Single-residue edits of a nanobody designed against RsbW

The target is the serine-protein kinase RsbW from Blautia.

Target sequence: MKELLVKATKDGMKIVLNTLDALMDSNNCPMKEKMEFLIAFEELFVNIVHYAYGKDIGYVHVLYEIVSDEENIISLKVQLKDRGAAYNPLAKEDPDITLSAAERKLGGLGIFMAKKFLDDITYERSNDENCLAFQKQFKAA

Starting nanobody sequence: QVQLQESGGGLVQAGGSLRLSCAASGSDISLALMTWYRQAPGKQREWVATMTRYDTTFYASSVEGRFTLSRDNAKNTVYLQMNSLKPEDTAVYYCNLAVGYVAYWGQGTQVTVSS

Folding the sequences together gives this model.
């Protein structure tokens, strides 16, 4: 896996986003799957920005790789690791998505959209480190 | 009850500019995925541009470099600045707001680009 170390900030998120965007383009990822993945990535990273370090600026260790199978299905696998406070974003209840109530409960909709757009997402806390692992599969355009 | 109102369409000469607006009520655009689509007569609806909750933007190749998304969260409004307009950009432009599984559509605004 390749590695990046970034600050848990909006600027750090943009560095990773641009790296993954270029990686998906170099593998001819169709725009739909790329948008879905990057939308999901933003939601997951922003949870680290908001919850892992409080007011402090911590770091996120990003591990990523591309793997292909014999049917030209490409998987982008990513791990976001931080040493902040334990926080499992996947433990949130799915919000009631009724039209009139959705606005007040939209804080949880980001993670819900991430679950919909990704092919797998898991959380683990180990050795004082949060690890959020996720992947997206696509066929080259 | 979420409602979207597009405005800013009209008739413009090729090479000209327009700014489309999509004002939302009943939902906070800062929490949504905001997308513009367009549909020319006799053609399928075509994706134009998308803005994420975190201001990341994606553009169709046919408009990239000419169109720019922005938003004003205080006015609950998203904008599509369309520069260097071509006759091929003639269409009804639709705003789409998506939160979770649910998407809302505006009624559209006509853009006509004459040569």

All structures and binding outcomes described here are computational predictions, and none has been measured.

The first variant, T52S in CDR2 (numbering is sequential along each chain), ranks higher than the starting design. Thr52 hydrogen-bonds to target Glu42 and rests against it, whereas serine keeps just the hydrogen bond. The nanobody shifts, bringing its Leu33 against target Met113 and Phe117 and its framework Trp47 against target Lys32. Removing the threonine methyl group may let these surfaces settle together. This variant becomes the running best.

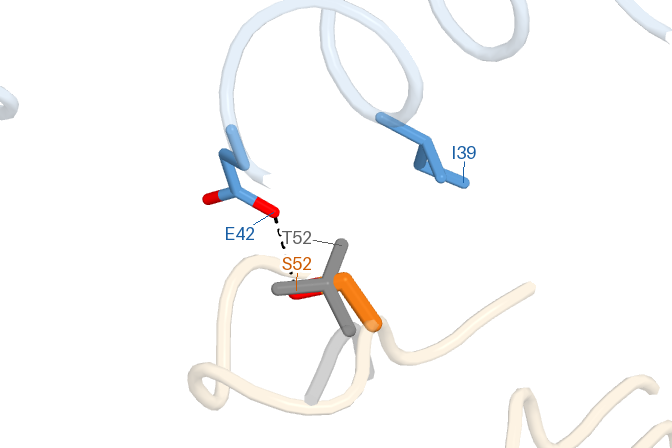
T52S beside target Ile39 and Glu42, with the old side chain in gray, the new one in orange and target residues in blue. Each close-up shows one of several predicted models, with close polar atoms joined by dashes; the text follows the consensus of the predictions, so the two can differ.

With F58K, also in CDR2, predicted affinity decreases sharply. Phe58 lies on a hydrophobic helical patch formed by target Met35, Leu38 and Ile39, and the lysine variant cannot be placed reliably on the target. A flexible, charged side chain is probably a poor substitute for a ring on this nonpolar surface.

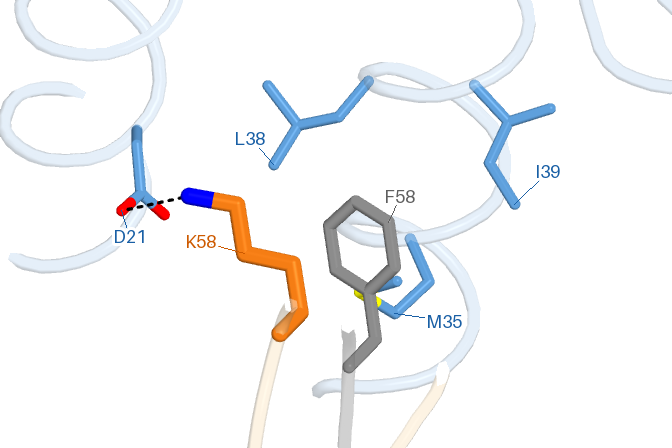
F58K with target Asp21, Met35, Leu38 and Ile39.

The CDR1 edit L33S ranks far lower than the running best. Leu33 spans target Ile39, Met113 and Phe117, while serine makes no lasting contact and the binder changes position. The small polar side chain likely leaves this hydrophobic site unfilled.

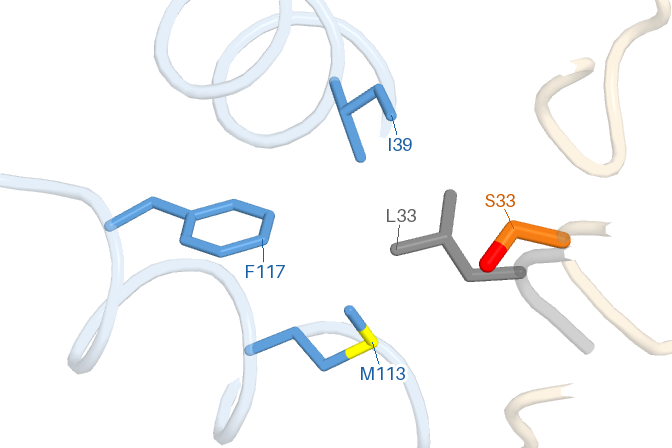
L33S with target Ile39, Met113 and Phe117.

The F58L variant is expected to be a much weaker binder. In place of the packing of Phe58 on target Met35, Leu38 and Ile39, the prediction offers no dependable binding geometry. Since leucine is also nonpolar, hydrophobicity alone appears insufficient, and the size and flat shape of the phenyl ring may matter.

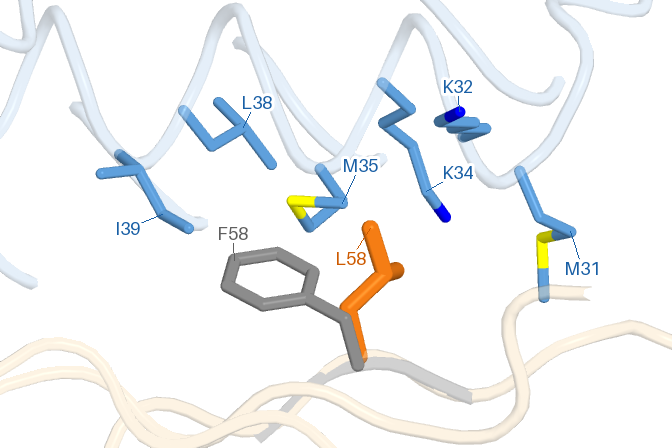
F58L laid onto the earlier design's pose, with target residues including Met35, Leu38 and Ile39.

In CDR3, Y101R is predicted to be neutral. Tyr101 only grazes Asp94 in a target loop. Arginine forms a salt bridge with that aspartate and leans on target Phe112, while binder Val102 gains contact with target Ile97. The cost of taking charged groups out of water may offset these additions, and the edit is not kept.

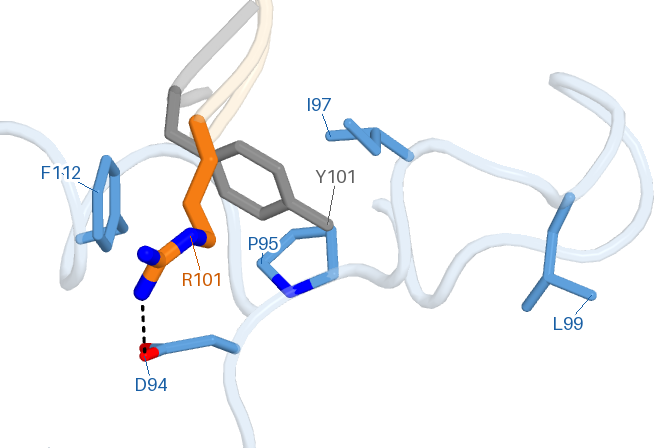
Y101R with target residues including Asp94, Ile97 and Phe112.

V99H, in the same binder loop, leaves predicted affinity about unchanged. Val99 sits against target Glu103, whereas histidine just brushes target Leu106. The valine contact seems to contribute little, and the running best stays as it is.

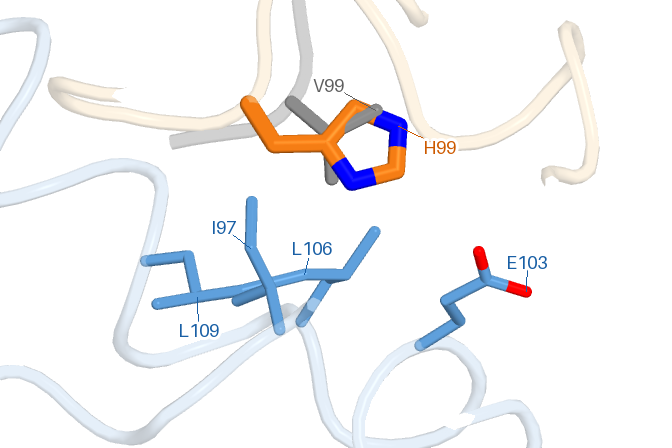
V99H with target Ile97, Glu103, Leu106 and Leu109.

L33I comes out level with the running best in the prediction and is not adopted. Isoleucine retains the contacts with target Ile39 and Met113 but loses the one with Phe117. Together with the serine result, this suggests that position 33 needs hydrophobic bulk but tolerates different branching.

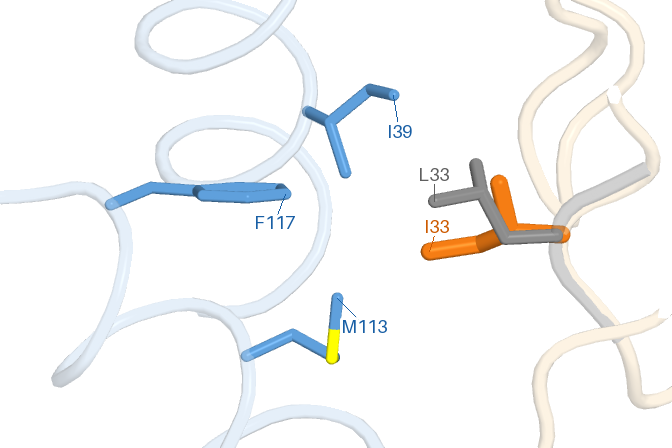
L33I with target Ile39, Met113 and Phe117.

The CDR2 edit Y54W ranks about the same as the running best. Tyr54 lies along target Glu42, Glu43 and Val46 and hydrogen-bonds to Glu43. Tryptophan preserves that bond and the packing on Glu42 and Val46, plausibly because it also combines an aromatic face with a hydrogen-bond donor. Tyrosine is retained.

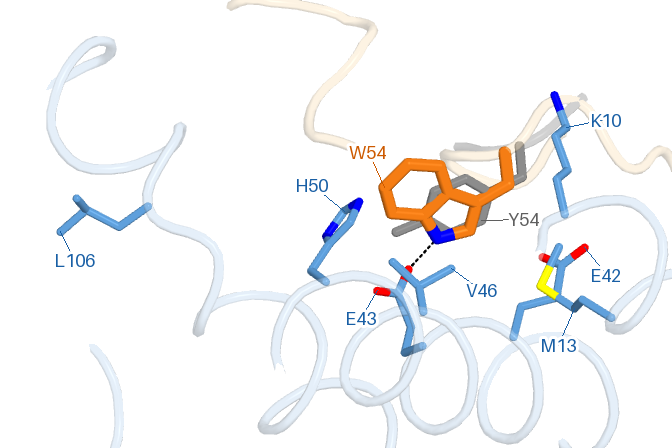
Y54W with target residues including Glu42, Glu43 and Val46.

At the same position, Y54N is predicted to be strongly deleterious. The packing and hydrogen bond of tyrosine give way to glancing contacts with target Lys10, Glu42, Glu43 and Val46, and binder Trp47 loses its contact with target Lys32. Asparagine can donate a hydrogen bond, but it probably lacks the reach and surface area to cover this stretch of helix.

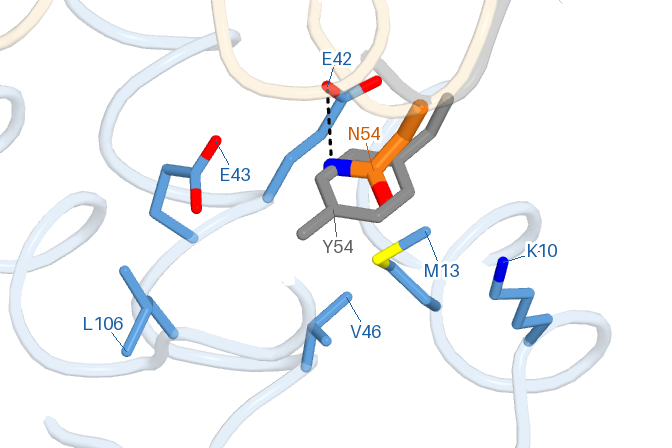
Y54N with target residues including Lys10, Glu42, Glu43 and Val46.

Predicted affinity holds steady with L31H in CDR1. Leu31 has no persistent partner on the target in the running best, and histidine only skims target Leu106. With little apparently gained or lost, the edit is not carried forward.

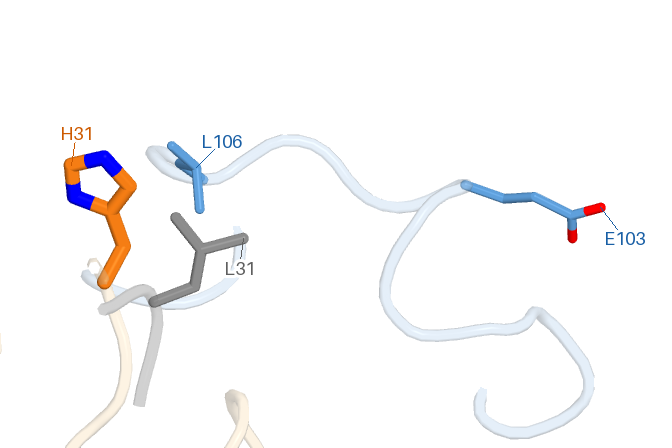
L31H with target Glu103 and Leu106.

With A103D in CDR3, predicted affinity increases. Ala103 makes no stable contact with the target, while aspartate comes just within reach of target Lys116. Attraction between the opposite charges is a possible cause, although so faint a contact does not fully explain the gain. T52S/A103D becomes the running best.

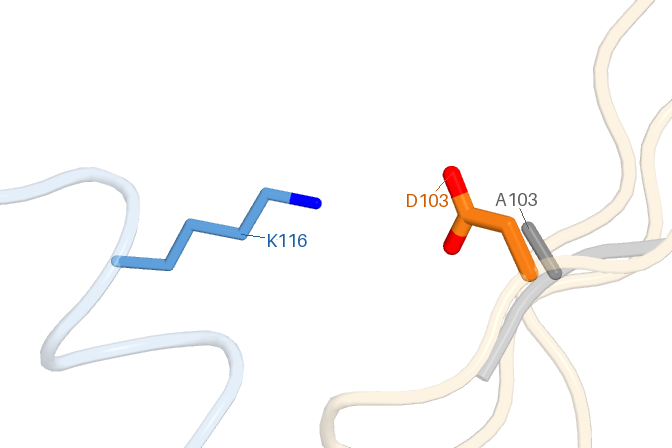
A103D with target Lys116.

G100L, also in CDR3, comes out behind this new running best in the prediction. Gly100 lightly touches target Leu109, Phe112 and Met113. Leucine presses against target Lys105, Leu109 and Phe112, and the nanobody moves. Making room for the side chain may disturb the fit by more than the added packing repays.

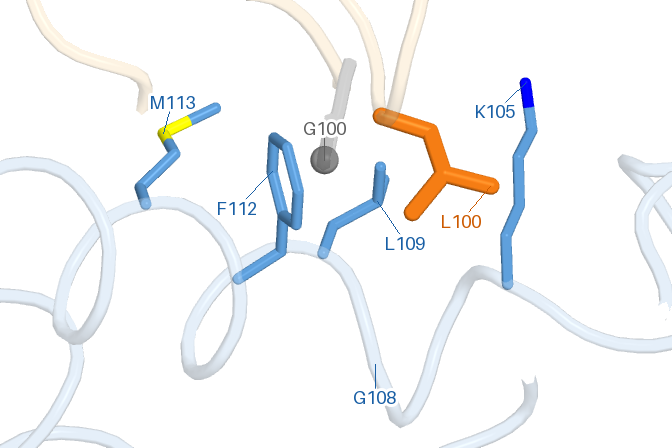
G100L with target residues including Lys105, Leu109, Phe112 and Met113.

The F58W variant is expected to be a weaker binder. Tryptophan keeps the contacts of Phe58 with target Met35, Leu38 and Ile39 and extends to Met31, but binder Trp47 parts from target Lys32. The loss is milder than with lysine or leucine, which suggests that the patch prefers an aromatic ring and accommodates phenylalanine better than the bulkier tryptophan.

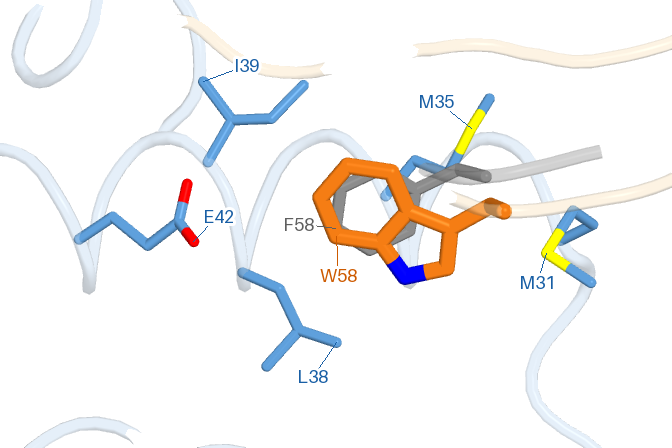
F58W with target Met31, Met35, Leu38, Ile39 and Glu42.

L31S is predicted to be neutral. In the current running best, binder Leu31 rests on target Ala101 and Lys105, whereas serine makes only marginal contact with target Lys105 and Leu109. The leucine packing appears dispensable, in line with the histidine result, but the edit offers no advantage and is not kept.

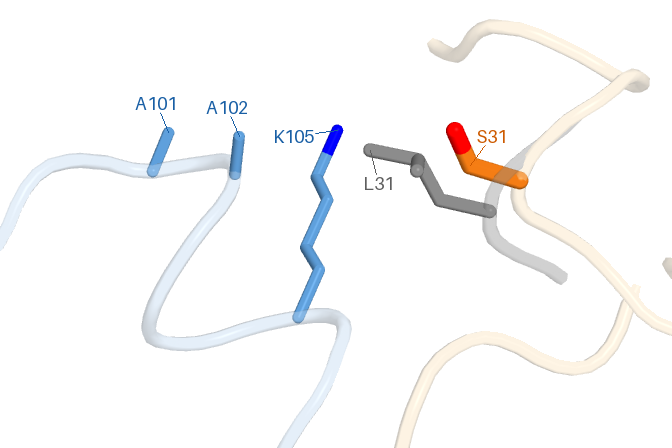
L31S with target Ala101, Ala102 and Lys105.

T50V in CDR2 ranks far lower than the running best. Thr50 contacts target Met35, and valine keeps that contact while adding target Ile39, so the contacts do not explain the loss. The edit exchanges a hydroxyl for a methyl group of similar size, and one possibility is that the hydroxyl helps maintain the local shape of the binder.

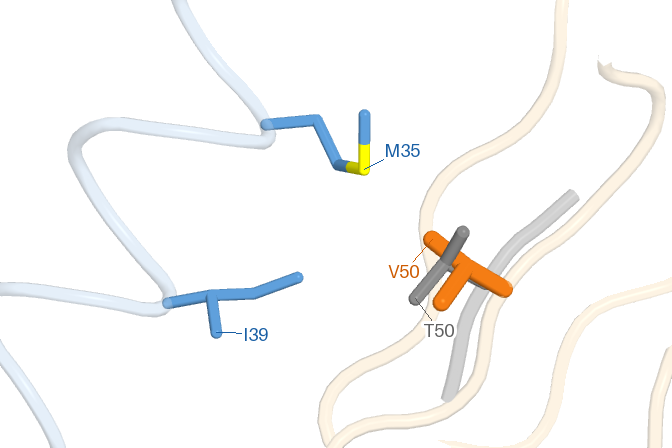
T50V with target Met35 and Ile39.

The best design overall is T52S/A103D. It ranks far higher than the starting nanobody, and its interface is predicted with confidence.

Final nanobody sequence: QVQLQESGGGLVQAGGSLRLSCAASGSDISLALMTWYRQAPGKQREWVATMSRYDTTFYASSVEGRFTLSRDNAKNTVYLQMNSLKPEDTAVYYCNLAVGYVDYWGQGTQVTVSS

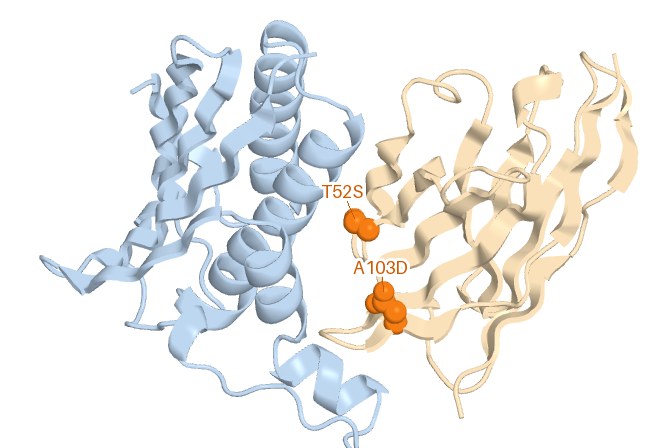
The whole final complex, with the target in pale blue, the binder in pale orange and the side chains changed by T52S/A103D as orange spheres.

The predictions favor a binder that covers the hydrophobic helical surface of RsbW with well-fitting nonpolar side chains. Binder position 58 does best with phenylalanine against target Met35, Leu38 and Ile39. Position 33 calls for a bulky aliphatic residue, leucine or isoleucine, against target Ile39 and Met113. Threonine is preferred to valine at position 50, next to target Met35. Binder Trp47, which is not varied here, extends the contact to target Met31, Lys32 and Met35.

At the adjoining acidic pair, target Glu42 and Glu43, the predictions favor hydrogen-bond donors of suitable size: a small serine at binder position 52 and an aromatic tyrosine or tryptophan at 54. Binder Thr56 adds a hydrogen bond to Glu42 and binder Arg53 a salt bridge to Glu43, though neither is tested by an edit. In CDR3, aspartate is favored at position 103, near target Lys116, and glycine is preferred to leucine at 100. Binder positions 31, 99 and 101 tolerate the replacements tried without benefiting from them.

The edits to avoid, according to the predictions, are small polar residues at binder positions 33 and 54, lysine, leucine or tryptophan at 58, valine at 50 and a bulky side chain such as leucine at 100, even where they add contacts with the target.